User: The target is the sulfur carrier protein FdhD from Oceanospirillales.

Target sequence: MPSSSDSFSGYQRQRFNRCREDQPTPTSEVTDTALLVEEIPLTISVNGIAYAVMMVTPVQLDAFVVGFARSEGIIEHINEVRDIVTQKAHSSMGIDSLSVDLVVSPRRLAQFKQRKQTHLGATGCGLCGIESLAQAMPELPLLPASEPIQLSILAPLRQQLSRFQVLGNQTGAVHAALLISPTGDPIICMEDIGRHNALDKIIGYALQHNIALHNHSVLMSSRCSTELVQKAVRVGLSRLIHLASPSTLAVQLAIHYGLTLIHLPKQDAPRIFAQTFKTHSTYAL

Starting minibinder: PSERMRKFLEFLEVFLEKFYPERNKEFVERFGLESDDKEALYKFIIDIYKETGDYGIYRFIEMLLS

Predicted structure:
Amino acid sequence: MPSSSDSFSGYQRQRFNRCREDQPTPTSEVTDTALLVEEIPLTISVNGIAYAVMMVTPVQLDAFVVGFARSEGIIEHINEVRDIVTQKAHSSMGIDSLSVDLVVSPRRLAQFKQRKQTHLGATGCGLCGIESLAQAMPELPLLPASEPIQLSILAPLRQQLSRFQVLGNQTGAVHAALLISPTGDPIICMEDIGRHNALDKIIGYALQHNIALHNHSVLMSSRCSTELVQKAVRVGLSRLIHLASPSTLAVQLAIHYGLTLIHLPKQDAPRIFAQTFKTHSTYAL
Amino acid sequence: PSERMRKFLEFLEVFLEKFYPERNKEFVERFGLESDDKEALYKFIIDIYKETGDYGIYRFIEMLLS
Repeated sequence: MPSSSDSFSGYQRQRFNRCREDQPTPTSEVTDTALLVEEIPLTISVNGIAYAVMMVTPVQLDAFVVGFARSEGIIEHINEVRDIVTQKAHSSMGIDSLSVDLVVSPRRLAQFKQRKQTHLGATGCGLCGIESLAQAMPELPLLPASEPIQLSILAPLRQQLSRFQVLGNQTGAVHAALLISPTGDPIICMEDIGRHNALDKIIGYALQHNIALHNHSVLMSSRCSTELVQKAVRVGLSRLIHLASPSTLAVQLAIHYGLTLIHLPKQDAPRIFAQTFKTHSTYAL
Repeated sequence: PSERMRKFLEFLEVFLEKFYPERNKEFVERFGLESDDKEALYKFIIDIYKETGDYGIYRFIEMLLS
């Protein structure tokens, strides 16, 4: 069965004026083409109920939708997904888009509808009725202890990511997420204009293939955000590995939830931010 | 309008076209993709939210205020 994104390559040709060092300004006489990443609005519904609009790169969309639903708490298991219906759309203002309807089980739909009613009650104190921190820090289960990652697995990862970036190698403007097994083997790379979407594609792939994410790692080409930490924690992912330095808040959240957060600097040893290597197994506490 | 506001308006138009097409007709007439009137946009969106209770439209309230 073809995926909903079979007709999309993830990039398009775009003309540009090439700059030349021996000229003070660009000229229209020297034009060229480049491959630029696709970016298209995707409307998301759950059994026809409007949920969100996201800007996405339209490849691996089934994995994206499943992963988005999982990380948003709409589903917990792939067997709750009955269908994924994707359609092209064209708006009154001339905007091309995609729409996807995620058809979930009746039990999950009832829980989804209950979530909407609870949110309506939270607006009772006007626009400030939802505390920003409470929304940013949902109550999630703490991660179980994970195996320490071997440094021999980490050392080559920075240089190996580009080997898996099909879109990034062609366009240069794509966020990547590489799923890595507990033994350090790369499994799959997902790419998207949005870093959170790339992780959702990994999560969706894992659900579709019955991969439990405990002791797995995801290497992200982007900086870590609090949303990425929360998505990882919700799905039981043990480690996030980033090529860019994390924020202090992302580190604090990772430590709180028991997520191992790793930064791979260009010219320094890996930096590990987590409590997983200070387990009670090394001392009584 | 700023680049951020233009993107917001585009997202809202795509969302309304799909889920609330009669409201999108009103949106296009009053705002289009060129509006900077955040107060009027807020009132428009909150009216839809009060009528529908739709979480998807509530997300636009959050985006507008952030």

All structures here, and all verdicts on whether a swap strengthens, weakens or preserves binding, are computed rather than measured.

In the first round, is the Phe15 to Tyr variant a tighter or a looser binder than the starting design?

Advisor: Much tighter, by prediction. Phe15, in the binder's first helix, rests against target strand residues Ala50 and Ala52, while tyrosine keeps Ala52 and trades Ala50 for Val53. Binder Tyr42, Tyr49 and Tyr55 lose contact with target Leu127, Leu120 and Tyr51, respectively. The ring may sit better on this nonpolar patch, but the contacts don't explain so large a gain. This variant becomes the baseline.

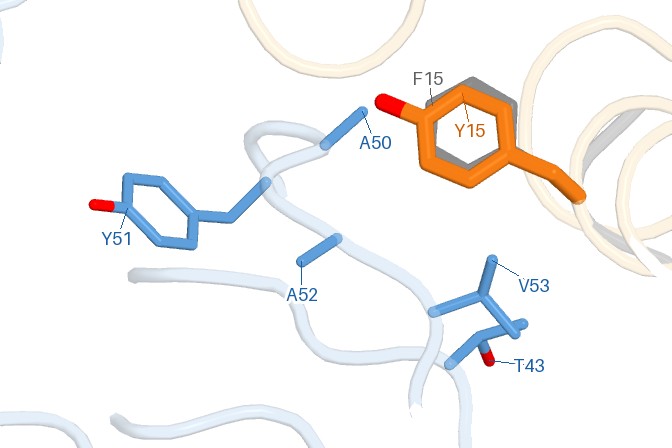
Binder Phe15 to Tyr, with the old side chain gray, the new one orange, and target residues including Ala50, Ala52 and Val53 blue. Dashes in these pictures mark polar contacts in a single prediction; the text goes by what most predictions agree on, which may be fewer bonds.

User: Label Glu17 to Val plus Asp54 to Trp as a gain, a loss or neutral for binding.

Advisor: A large predicted loss. Binder Glu17, in the first helix, lies against target Ser91 and hydrogen-bonds to Ser92, while binder loop residue Asp54 forms a salt bridge with target Lys116. Neither replacement can stand in for a carboxylate, and the variant has no reliable bound structure. Either swap could be responsible.

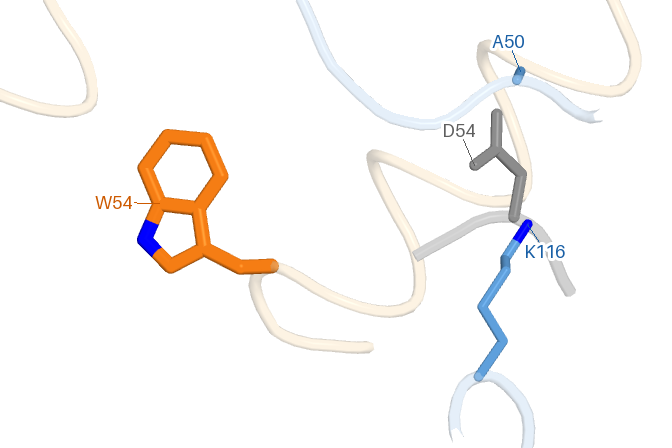
Binder Asp54 to Trp, overlaid on the baseline pose near target Ala50 and Lys116.

User: How's binding affected by Glu17 to Leu alone?

Advisor: Very negatively, in the prediction. The binder can no longer be placed with confidence. Leucine cannot make glutamate's hydrogen bonds to the backbone and side chain of target Ser92, which suggests that this target loop needs a polar partner here.

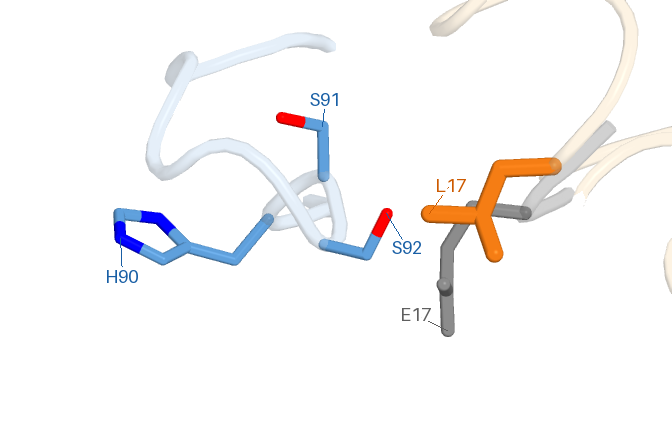
Binder Glu17 to Leu beside target His90, Ser91 and Ser92.

User: Would a variant with Asp54 to Glu and Arg59 to Pro be preferred over the baseline?

Advisor: No, the baseline is predicted to bind far better. Its Asp54 and Arg59 form salt bridges with target Lys116 and Glu72, respectively, whereas the variant's position is uncertain. Glutamate keeps the charge at 54 with a longer reach. Proline removes the charge at 59 and may distort the fourth helix, but this round cannot separate the two effects.

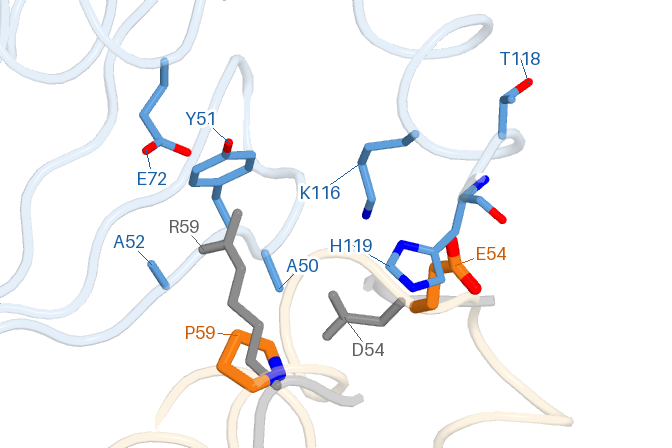
Binder Asp54 to Glu and Arg59 to Pro, overlaid on the baseline pose near target Glu72 and Lys116.

User: Does Gly32 to Tyr improve complementarity at the interface?

Advisor: No, predicted binding worsens sharply. Gly32 sits in a binder loop and only grazes target Met93, and the tyrosine variant yields no dependable complex. That faint contact doesn't explain the drop. Perhaps the loop needs glycine's backbone freedom or lacks room for a ring.

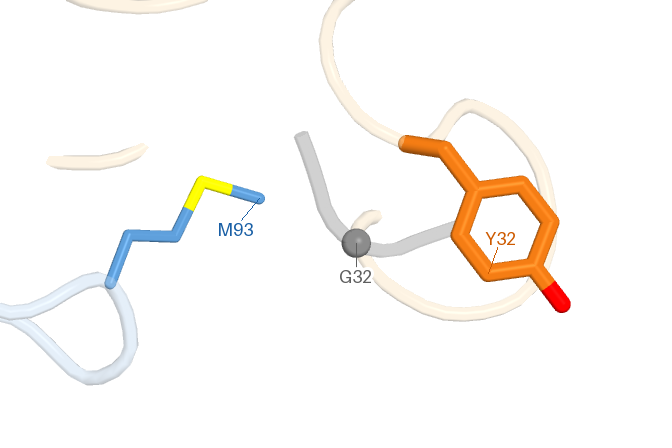
Binder Gly32 to Tyr near target Met93.

User: If the baseline acquires Phe11 to Asn, which way does binding move?

Advisor: Steeply downward, the prediction says. Phe11, in the binder's first helix, covers target Val53 and Met55. With asparagine, no convincing binding arrangement emerges, probably because a short polar amide is a poor match for those greasy strand residues.

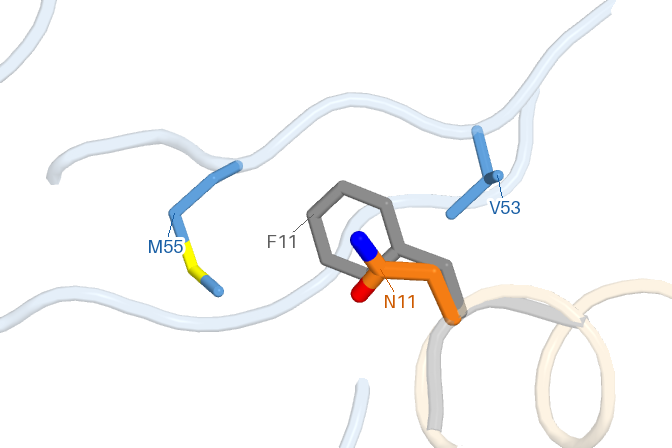
Binder Phe11 to Asn, overlaid on the baseline pose beside target Val53 and Met55.

User: Relative to the baseline, is the Leu33 to Ile variant tighter or looser?

Advisor: Neither; predicted affinity is about the same. Both side chains reach from a binder loop to target Met93, so this contact seems indifferent to where the hydrophobic chain branches. The baseline keeps Leu33.

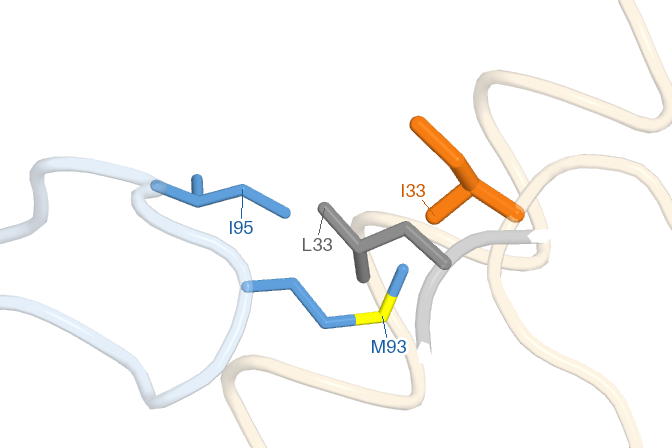
Binder Leu33 to Ile near target Met93 and Ile95.

User: Is Glu10 to Pro together with Phe19 to Lys a gain, a loss or neutral?

Advisor: A heavy loss, as computed. In the binder's first helix, Glu10 touches target Ile95, and Phe19 lies across target Thr43, Ser45 and Ala50. The variant has no trustworthy pose to compare. Proline may disrupt the helix, and lysine puts a flexible, charged chain where a flat ring fits, but neither swap is tested alone.

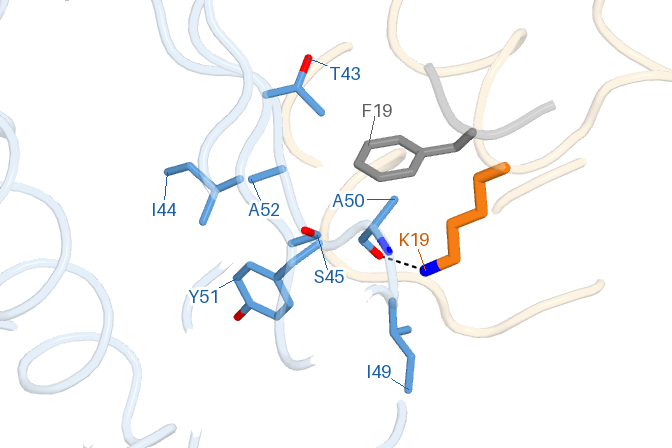
Binder Phe19 to Lys near target Thr43, Ser45 and Ala50.

User: How does Tyr15 to Trp affect binding?

Advisor: Negatively, by a wide predicted margin. Binder Tyr15 nestles against target Ala52 and Val53, while tryptophan leaves the docking unresolved. The site accommodates phenylalanine and favors tyrosine, so the double ring may simply be too bulky. Tyr15 stays.

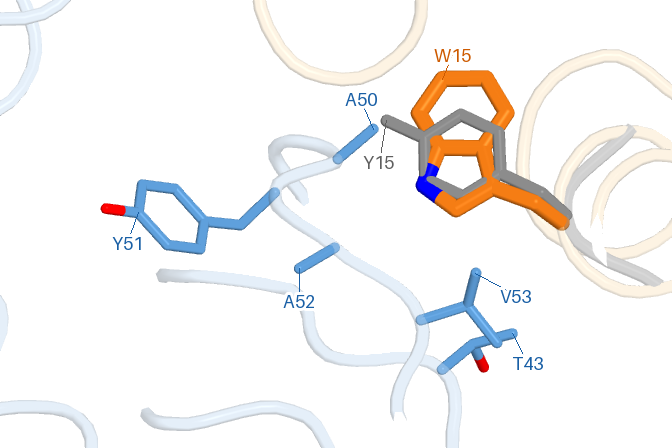
Binder Tyr15 to Trp, overlaid on the baseline pose near target Ala50, Ala52 and Val53.

User: Would Glu13 to Gly be preferred for engaging the target?

Advisor: No, the baseline is expected to bind better. Glu13, in the binder's first helix, hydrogen-bonds to target Ser91 and the backbone of Ser92 and Met93, and also leans on Met93. Glycine retains only a glancing touch there. Binder Phe27 gains contact with target Met93, apparently too little to compensate.

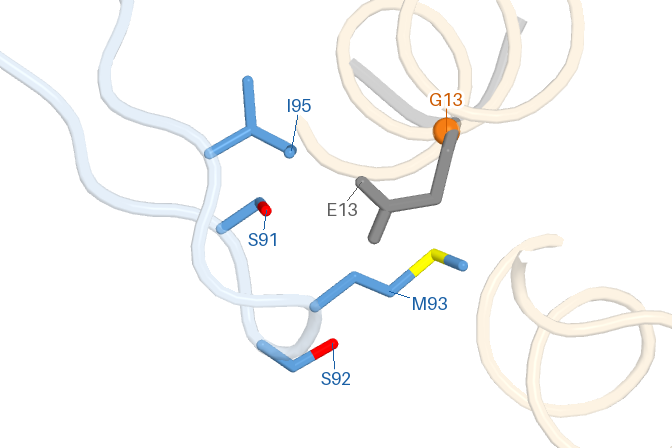
Binder Glu13 to Gly beside target Ser91, Ser92 and Met93.

User: Does Asp54 to Pro make for a better fit with the target?

Advisor: No, modelled binding is far worse. The salt bridge to target Lys116 disappears, and proline merely brushes target Gln117. Binder Tyr55 and Gly56 gain hydrogen bonds to the backbones of target Phe112 and Tyr51, respectively, and binder Arg59 meets target Ala52. However, binder Tyr55 leaves target His119, and binder Glu17 loses its bond to the target's Ser92 backbone. The missing charge and a stiffer loop may both contribute.

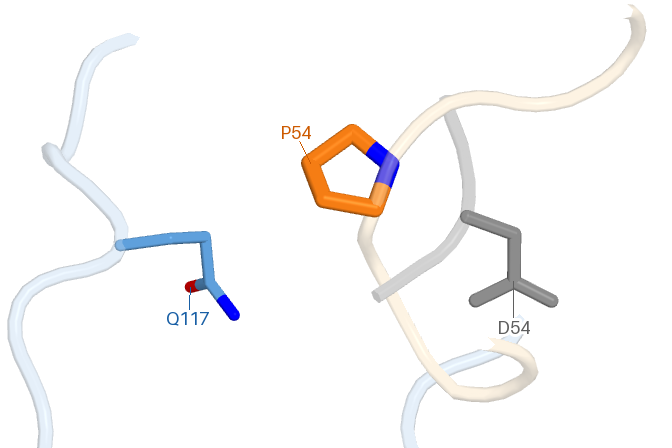
Binder Asp54 to Pro near target Gln117, with the old binder overlaid on the new pose.

User: Suppose the baseline acquires Glu10 to Ile and Glu13 to His. Which direction does binding move?

Advisor: Upward, according to the prediction. Binder Ile10 keeps the contact with target Ile95 and plausibly suits it better than a charged residue does. Binder His13 gives up the bonds to the target backbone, but still hydrogen-bonds to target Ser91 and lies against Ser91 and Met93. Binder Tyr15 also regains target Ala50, and binder Leu33 reaches target Ile95. Neither swap can take sole credit, and both join Tyr15 in the new baseline.

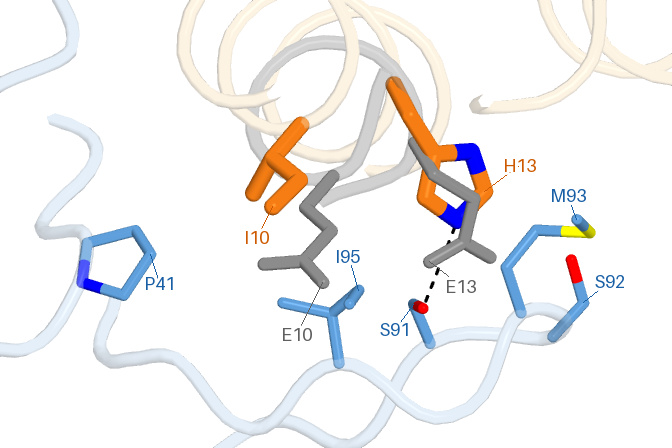
Binder Glu10 to Ile and Glu13 to His near target Ser91, Met93 and Ile95.

User: Against that baseline, does Phe11 to Met give a tighter or a looser binder?

Advisor: Tighter, as modelled. Binder Phe11 now touches target Val53, Met54 and Met55. Methionine keeps Val53 and Met55, while binder Tyr15 loses target Ala50, so added contacts don't explain the gain. Methionine is nonpolar, unlike asparagine, and may settle into this patch more easily than a rigid ring. Met11 enters the baseline.

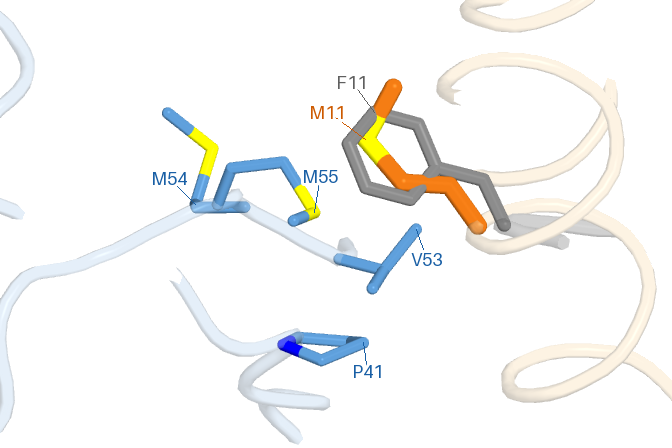
Binder Phe11 to Met beside target Val53, Met54 and Met55.

User: Label Tyr55 to Glu as gain, loss or neutral.

Advisor: A large loss in predicted binding. Tyr55, in the binder's fourth helix, sits against target Tyr51 and His119. Glutamate only skims these and target Arg115 and Lys116, forming no salt bridge. Although binder Ile10 picks up target Met55, the lost aromatic packing seems to matter more.

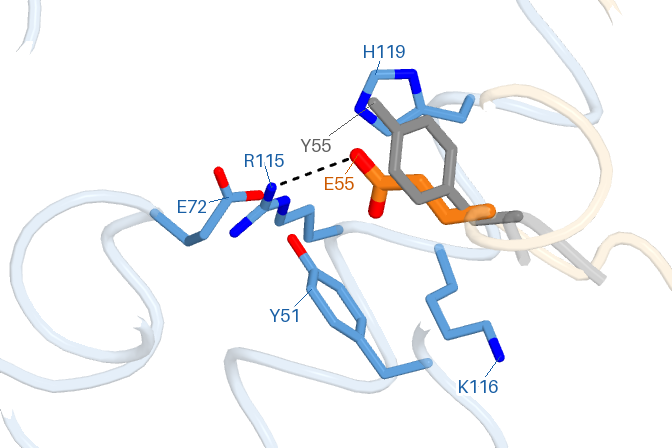
Binder Tyr55 to Glu near target Tyr51, Arg115, Lys116 and His119.

User: Which design comes out best overall?

Advisor: The one carrying Glu10 to Ile, Phe11 to Met, Glu13 to His and Phe15 to Tyr. It is predicted to bind far better than the start, with a confidently modelled interface.

Its sequence: PSERMRKFLIMLHVYLEKFYPERNKEFVERFGLESDDKEALYKFIIDIYKETGDYGIYRFIEMLLS

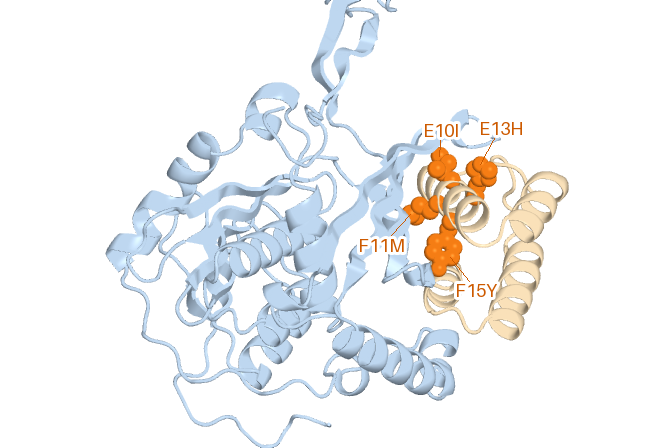
The final complex, with the target pale blue, the binder pale orange, and side chains that differ from the start as orange spheres.

User: What does this target want from a binder?

Advisor: The predictions favor a first helix that lays nonpolar and aromatic side chains on the target's strands: methionine at 11 against target Val53 and Met55, and tyrosine at 15 against target Ala52 and Val53. Binder Ile10 and Phe19 fit that pattern, though the evidence comes from paired swaps. The target loop around Ser92 appears to want hydrogen-bonding partners, supplied by binder His13 and Glu17, while target Met93 accepts leucine or isoleucine at binder position 33.

Further along the binder, the predictions favor keeping Asp54 and an aromatic Tyr55 against target Tyr51 and His119. Binder Arg59 pairs with target Glu72, although its contribution is never isolated. They disfavor asparagine at 11, glycine at 13, tryptophan at 15, leucine at 17, tyrosine at 32, proline at 54 and glutamate at 55. Both paired swaps that put proline into a helix also fare badly.